Reshaping a helical minibinder against a Bacteroidota response regulator

The starting design was a 63-residue minibinder that laid two helices across a patch of helices and loops on its target, a response regulator from Bacteroidota. All structures and binding effects described here were predicted by computation, and none was measured.

Target sequence: MKEILLIEDDYLDVESVKRALKKLNVDHRLHVAHNGVDGLAILTGNAGVPKVLPDIILLDINMPKMNGVEFLGIIKSYYSLKKIKTFVITTSAEEYDKQAMENLGVHGYILKPLDFKSDSSKDDLKLLNELLS

Starting binder sequence: SRRERRRRIDRIFRRIRRILIRIFQILLREAEKSGDEELIQKIIELLIAAMNFLDEMRRRLRQ

Backbone model:
């Protein structure tokens, strides 16, 4: 059983991720937060929600309240959270500063939409697939 | 214009949010060095409340 936290504010993108994980056919549980603040609440058991320490975080950068960069900055400052393997999900192969993202503890990035049947060499989908399978 | 006012408000709150996040990063690092898990949890609780409050203020001022 793999515990996955998806932090994504777009309902259609959440459904896309749900479908991709279902097609992968691995035993998993998906937790969804729609911004970094709600994600942090789940990770720490705050604001009336049970604590969940996932095996993997899937993180969209552009979100309200606390964006993904702000969220990464917080979890890096707390040892038990910064160890969680975190993948940034994005709509385009935008040029991110890979050094800055590694310094924030990002383990990789995945192009949307997630499609585990694709043969993508442009992102870290293969690594994510290995960790989930 | 209303659009310009809203953009200015959004810029102000992005700046405040960035400063607040930096402060909490420092607090968390120091609390973790101390090994005081109760303090770490209280800092995170306060951060969550502060971020929710800032977003509410931004929304009210944007109207």
């Amino acid at each position: 059983m793999k515990e996955i936290l998806l932090i994504e504010d777009d309902y259609l993108d959440v459904e896309s991720v749900k479908r991709a994980l279902k097609k992968l056919n691995v035993d998993h549980r998906l937790h969804v937060a729609h911004n970094g603040v709600d994600g942090l609440a789940i990770l720490t058991g705050n604001a009336g929600v049970p604590k969940v320490l996932p095996d993997i975080i899937l993180l969209d950068i552009n979100m309200p309240k606390m964006n993904g960069v702000e969220f990464l900055g917080i979890i890096k400052s707390y040892y038990s959270l910064k160890k969680i393997k975190t993948f940034v999900i994005t709509t385009s192969a935008e040029e991110y500063d890979k050094q800055a993202m590694e310094n924030l503890g990002v383990h990789g990035y995945i192009l949307k939409p997630l499609d585990f049947k694709s043969d993508s060499s442009k992102d870290d989908l293969k690594l994510l697939n290995e960790l989930l399978s | 214009s209303r659009r310009e006012r809203r953009r200015r408000i959004d810029r102000i709150f992005r700046r405040i949010r960035r400063i607040l996040i930096r402060i909490f990063q420092i607090l968390l690092r120091e609390a973790e060095k101390s090994g005081d898990e109760e303090l770490i949890q209280k800092i995170i609780e306060l951060l969550i409340a502060a971020m929710n409050f800032l977003d509410e203020m931004r929304r009210r001022l944007r109207q």

On the binder's first helix, Arg17, Ile21, Gln25, Leu28 and Arg29 followed the target helix from Glu70 to Ser77, and Glu32 reached the target's loop residues Tyr78 and Tyr79. On the second helix, Glu37, Ile40 and Ile44 gathered around target Tyr78. Binder Leu47, Ile48 and Met51 covered a hydrophobic surface that included target Val37, Leu40, Met66 and Ile74, while binder Asn52 and Asp55 met target Lys65.

1. Under L28F/R29L, interaction with the target was predicted to be less favoured than with the starting design. Binder Leu28 and Arg29 had both rested against target Ser77. The larger Phe28 lay against target Ile74 instead, and Leu29 only grazed the serine. Uncovering that small polar residue may have outweighed the new hydrophobic contact, and the starting design was kept.

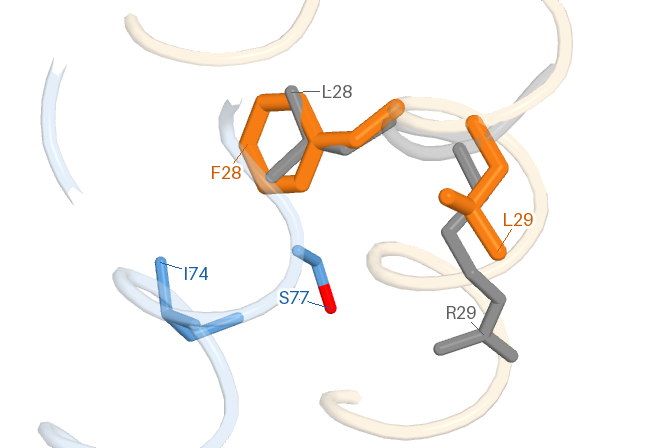
L28F/R29L beside target Ile74 and Ser77, with old side chains in gray, new ones in orange and target residues in blue. These views use one predicted model apiece and draw its polar contacts as dashes; the discussion ignores those that don't recur across predictions.

2. I21H weakened predicted binding greatly and was dropped. Like the isoleucine, binder His21 sat against target Glu70 and Ile74, and it even added a hydrogen bond to the Glu70 backbone. The likely difficulty was burying a polar ring beside a hydrophobic side chain: a new hydrogen bond need not repay the cost of shedding water.

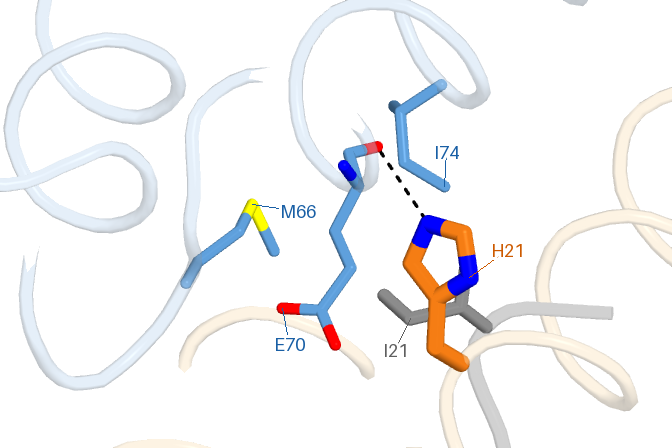
I21H beside target Met66, Glu70 and Ile74.

3. When R17I/F24L/N52Y/D55N was introduced, the modelled complex was far weaker. The binder lost Arg17's salt bridge to target Glu70, along with the contacts that Asn52 and Asp55 had made with target Lys65. Binder Tyr52 leaned on target Val37, and Leu24 found no lasting partner. The pose also shifted, letting binder Arg18 pair with Glu70, so no single substitution could be blamed.

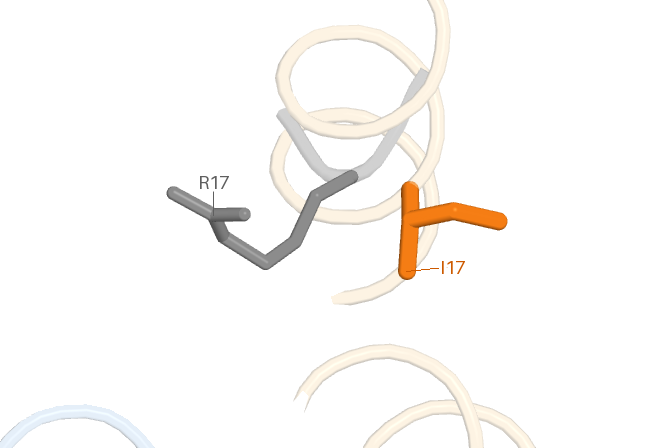
R17I, with the old binder laid onto the new pose and no target residue near enough to draw.

4. The L28E/E32D/Q41Y/N52T candidate was expected to bind far worse than the starting design. It could not be placed reliably on the target, so its contacts offered no explanation. Putting a charge in place of binder Leu28, which had lain against target Ser77, was one plausible liability.

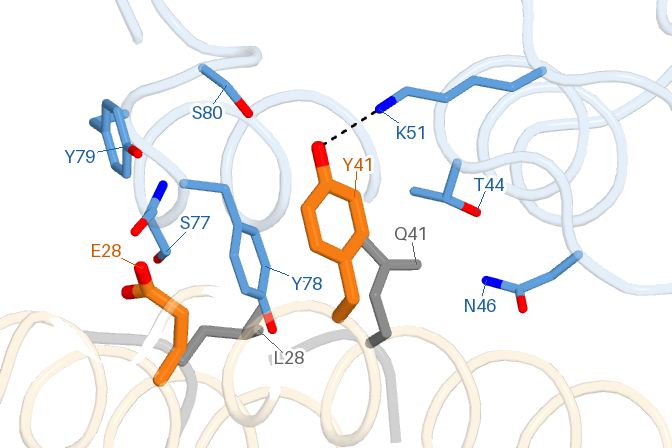
Q41Y and L28E with target residues including Thr44, Asn46, Ser77 and Tyr78.

5. With E32D/E37R/I40E/E45A, the binder was predicted to hold the target more firmly. Binder Glu40 kept the isoleucine's contact with target Tyr78 and took over Glu32's role of touching target Tyr79 and hydrogen bonding to its backbone. The shorter Asp32 formed a salt bridge with target Lys82, Arg37 lay against Tyr79, and Ala45 stayed peripheral. This division of labour seemed to suit the loop, and all four substitutions were carried forward as the best design so far.

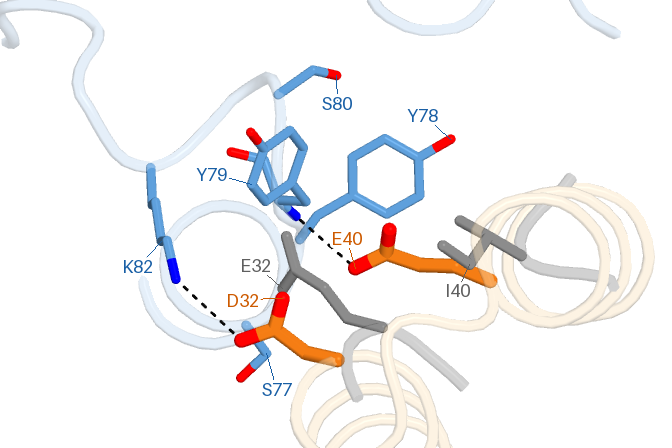
E32D and I40E near target Ser77, Tyr78, Tyr79 and Lys82.

6. The computed result for Q25F was essentially unaltered binding, and it was not adopted. Binder Phe25 covered target Gly73 and Ile74 much as the glutamine had. Elsewhere, hydrogen bonds from binder Glu40 and Asn52 disappeared, suggesting either that the ring compensated or that those bonds contributed little.

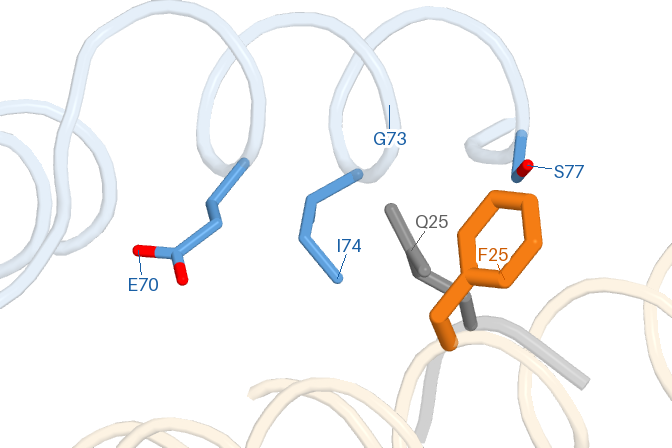
Q25F beside target Glu70, Gly73, Ile74 and Ser77.

7. Under I21L/R29H/M51Q/D55R, the predicted interaction was strongly disfavoured. Binder Leu21 kept the isoleucine's partners, but His29 lost a hydrogen bond to target Ser77, Gln51 lost contact with target Met66, and Arg55 left target Lys65. A polar amide on the hydrophobic patch and a positive charge near a lysine were both reasonable suspects, though neither was tested alone.

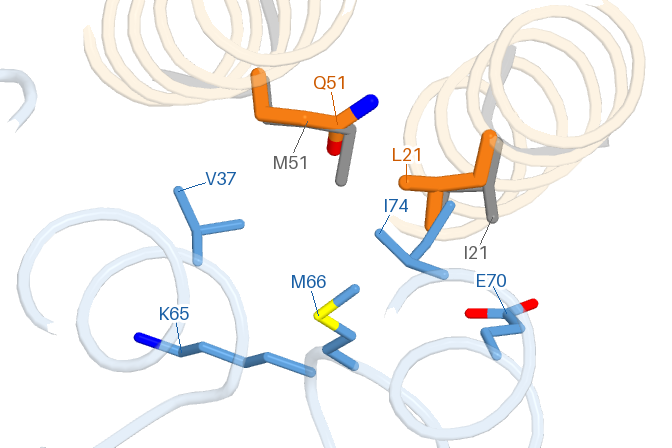
I21L and M51Q with target Val37, Lys65, Met66, Glu70 and Ile74.

8. Q25A/L27M/D32E/Q41D had little net effect on modelled binding, leaving the best design so far unchanged. Binder Ala25 gave up most of the glutamine's contact with target Gly73 and Ile74, and position 27 remained outside the interface. Binder Glu32 retained the salt bridge to target Lys82, while Asp41 gained a hydrogen bond to target Tyr78. Small gains and losses may have cancelled.

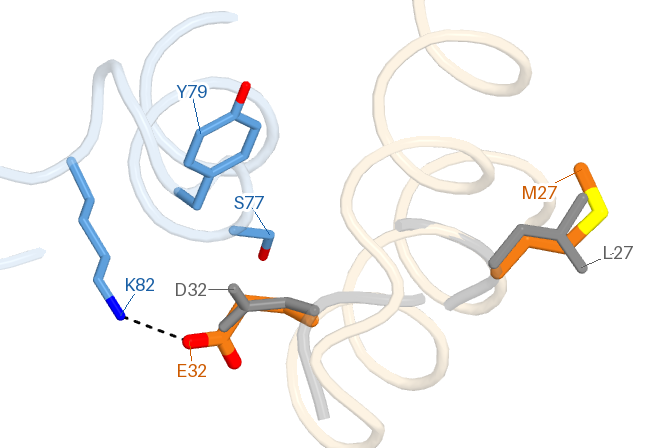
D32E and L27M, shown with target Ser77, Tyr79 and Lys82.

9. When R37Y/L47I was introduced, the complex was predicted to be weaker. Binder Ile47 still met target Ile74, but Tyr37 did not reproduce the arginine's contact with target Tyr79, and binder Glu40 lost its hold on that residue too. This pointed to a looser grip on the loop, although the altered branching at position 47 could also have mattered.

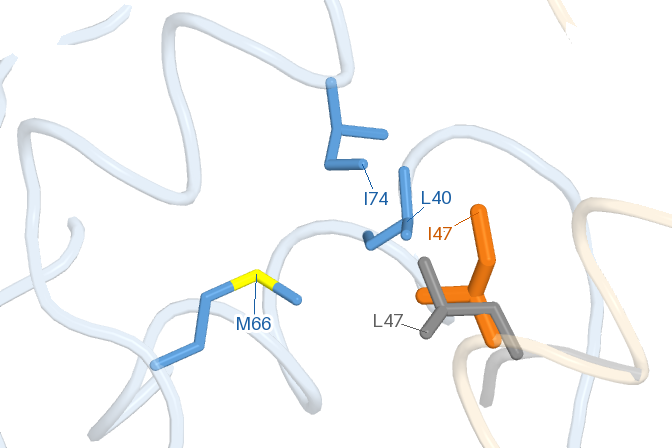
L47I beside target Leu40, Met66 and Ile74.

10. The E40I/A45Y candidate was expected to bind worse than the best design so far. Returning binder position 40 to isoleucine preserved contact with target Tyr78 but removed both the packing and the backbone hydrogen bond at target Tyr79. Binder Tyr45, like the alanine, only brushed target Asn46, making position 40 the likelier cause.

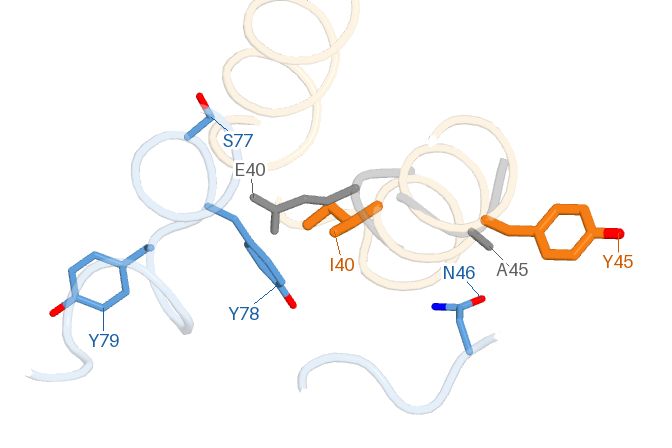
E40I/A45Y with target Asn46, Ser77, Tyr78 and Tyr79.

11. With R17Q/L47Y, the modelled binder held the target far less firmly. Binder Gln17 lost the arginine's links to target Lys65 and Glu70. Binder Tyr47 touched target Leu40 as well as Ile74, but brought a bulky ring and a hydroxyl onto a hydrophobic surface. That extra contact may have reflected crowding, though the two substitutions were not separated.

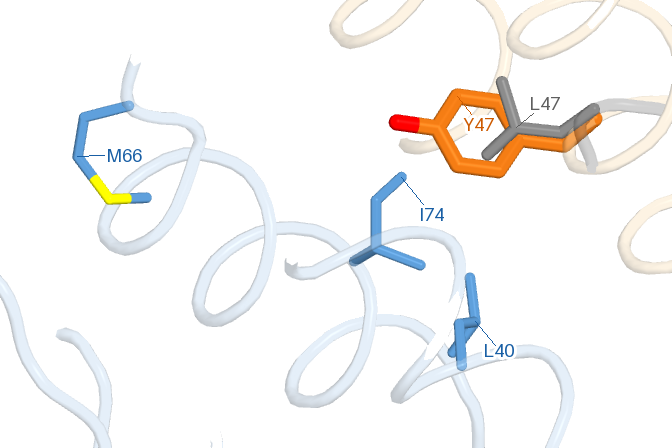
L47Y beside target Leu40, Met66 and Ile74.

12. For E40Q, the computation gave tighter binding, and this candidate became the best design so far. Binder Gln40 made the same contacts as the glutamate, lying against target Tyr78 and Tyr79 and hydrogen bonding to the latter's backbone. A neutral amide of similar length probably cost less to tuck against those rings than a carboxylate. Nearby, binder Gln41 gained its own hydrogen bond to Tyr79.

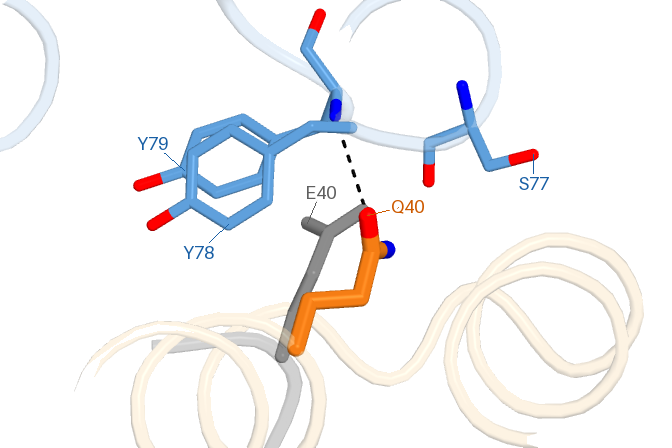
E40Q beside target Ser77, Tyr78 and Tyr79.

13. Under L28K/R29Y/R37N/Q40N, interaction with the target was predicted to be much less favoured. Binder Lys28 left target Ile74 for Ser77 and Tyr78, while Tyr29 and Asn37 had no stable partners. The shorter Asn40 made a backbone hydrogen bond with target Tyr78 but no longer reached Tyr79. Losing a hydrophobic contact and much of the loop coverage together could account for the drop.

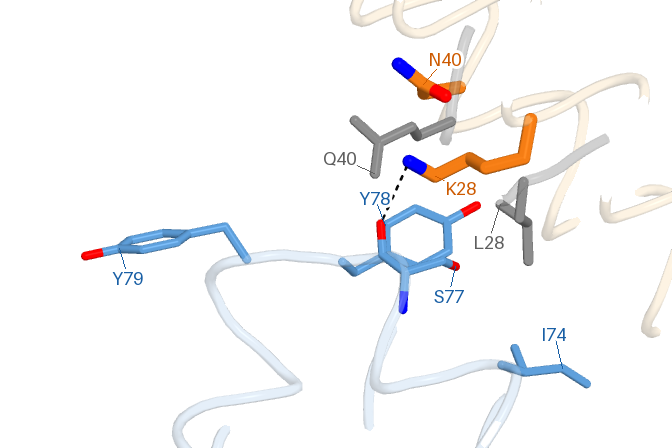
L28K and Q40N with target Ile74, Ser77, Tyr78 and Tyr79.

14. R17N/I44V improved predicted binding, and both substitutions joined the best design so far. Each new side chain actually touched less: binder Asn17 only skimmed target Lys65, where the arginine had rested, and Val44 kept target Tyr78 but lost target Thr44. Elsewhere, binder Leu28, Met51 and Asn52 regained contacts with target Ser77, Met66 and Lys65, respectively. The smaller residues may have let the helices settle more comfortably.

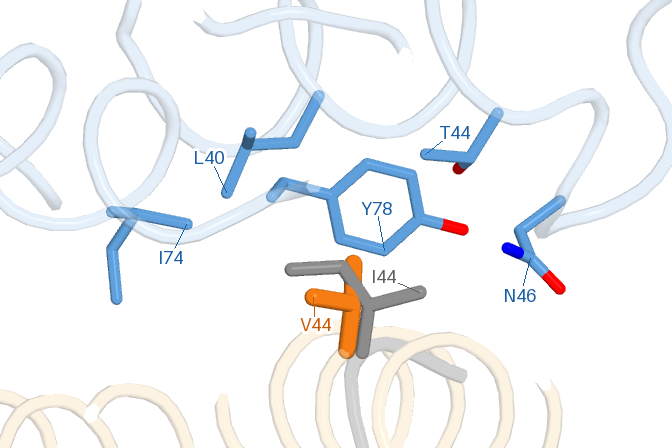
I44V with target Leu40, Thr44, Asn46, Ile74 and Tyr78.

15. When D32E was introduced, the modelled complex was about as tight as before, so Asp32 stayed in the binder. Both acids lay against target Ser77 and formed a salt bridge with target Lys82. In this setting, the extra methylene apparently mattered little as long as the charge reached its partner.

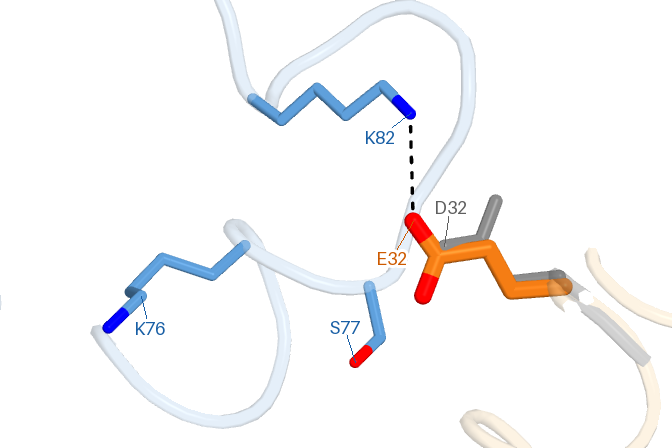
D32E beside target Lys76, Ser77 and Lys82.

16. The R14H/L28P/I48L/D55H candidate was expected to bind far worse. Binder Leu48 and His55 retained their predecessors' partners, and position 14 had been marginal already. Pro28, however, exchanged target Ile74 and Ser77 for Tyr78, the pose shifted, and binder Asp32 lost its salt bridge. Proline lacks the backbone amide hydrogen that a helix relies on, so distortion of the first helix was a plausible cause.

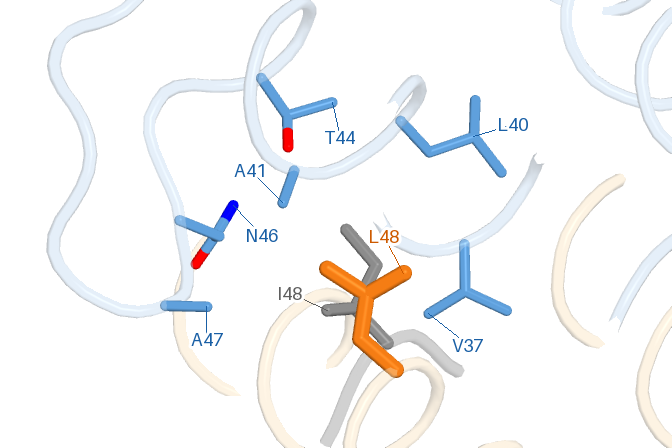
I48L with target residues including Val37, Leu40, Ala41 and Asn46.

17. With N17H/Q25V/R37W/V44K, the binder was predicted to hold the target much less firmly, and it adopted a different pose. Binder His17 now met target Tyr78 and Tyr79, Val25 moved to target Val37, and Trp37 had no persistent contact. Binder Lys44 paired with target Glu70, whereas the valine had rested on Tyr78. A charge at that hydrophobic position may have helped unseat the earlier arrangement.

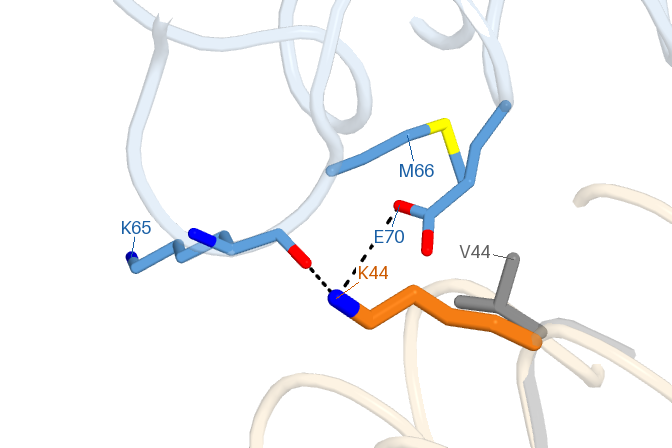
V44K near target Lys65, Met66 and Glu70, with the old binder laid onto the new pose.

The best design overall was candidate 14, which differed from the start by R17N/E32D/E37R/I40Q/I44V/E45A. Its predicted binding was far better than the starting design's, and its interface was modelled with confidence.

Final binder sequence: SRRERRRRIDRIFRRINRILIRIFQILLREADKSGDRELQQKIVALLIAAMNFLDEMRRRLRQ

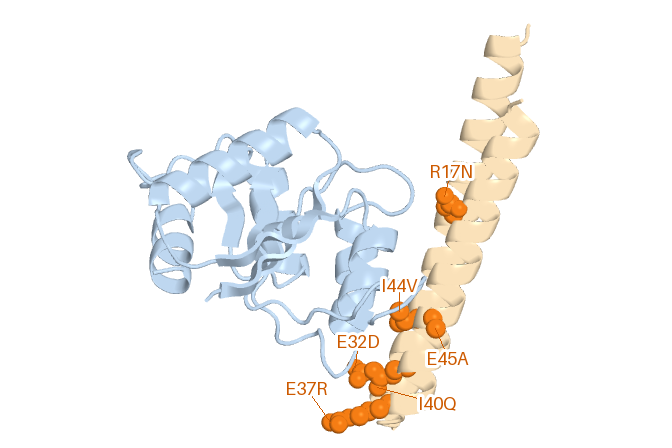
The whole final complex, with the target in pale blue, the binder in pale orange and side chains that differ from the start as orange spheres.

For this target, the predictions favoured a centre of medium-sized or small nonpolar side chains. Binder Ile21, Leu28, Leu47, Ile48 and Met51 together covered target Val37, Leu40, Met66 and Ile74, with binder Val44 against target Tyr78. At the target's tyrosine loop, they favoured a long, neutral hydrogen-bonding residue at binder position 40, where glutamine gave the only gain traced to a single substitution. Alongside it, binder Arg37 and Gln41 engaged target Tyr79, and either acid at position 32 paired with target Lys82. At the opposite edge, binder Asn52 and Asp55 met target Lys65. Binder position 25 accepted varied sizes, and position 17 did not need a salt bridge.

The predictions argued most directly against histidine at binder position 21. With less certainty, because these came in combinations, they also argued against charge or proline at 28, lysine at 44, tyrosine at 47, glutamine at 51, and changes that pulled positions 37 and 40 off target Tyr79. Overall, they favoured preserving the nonpolar centre while tuning the length and charge of the polar side chains around it.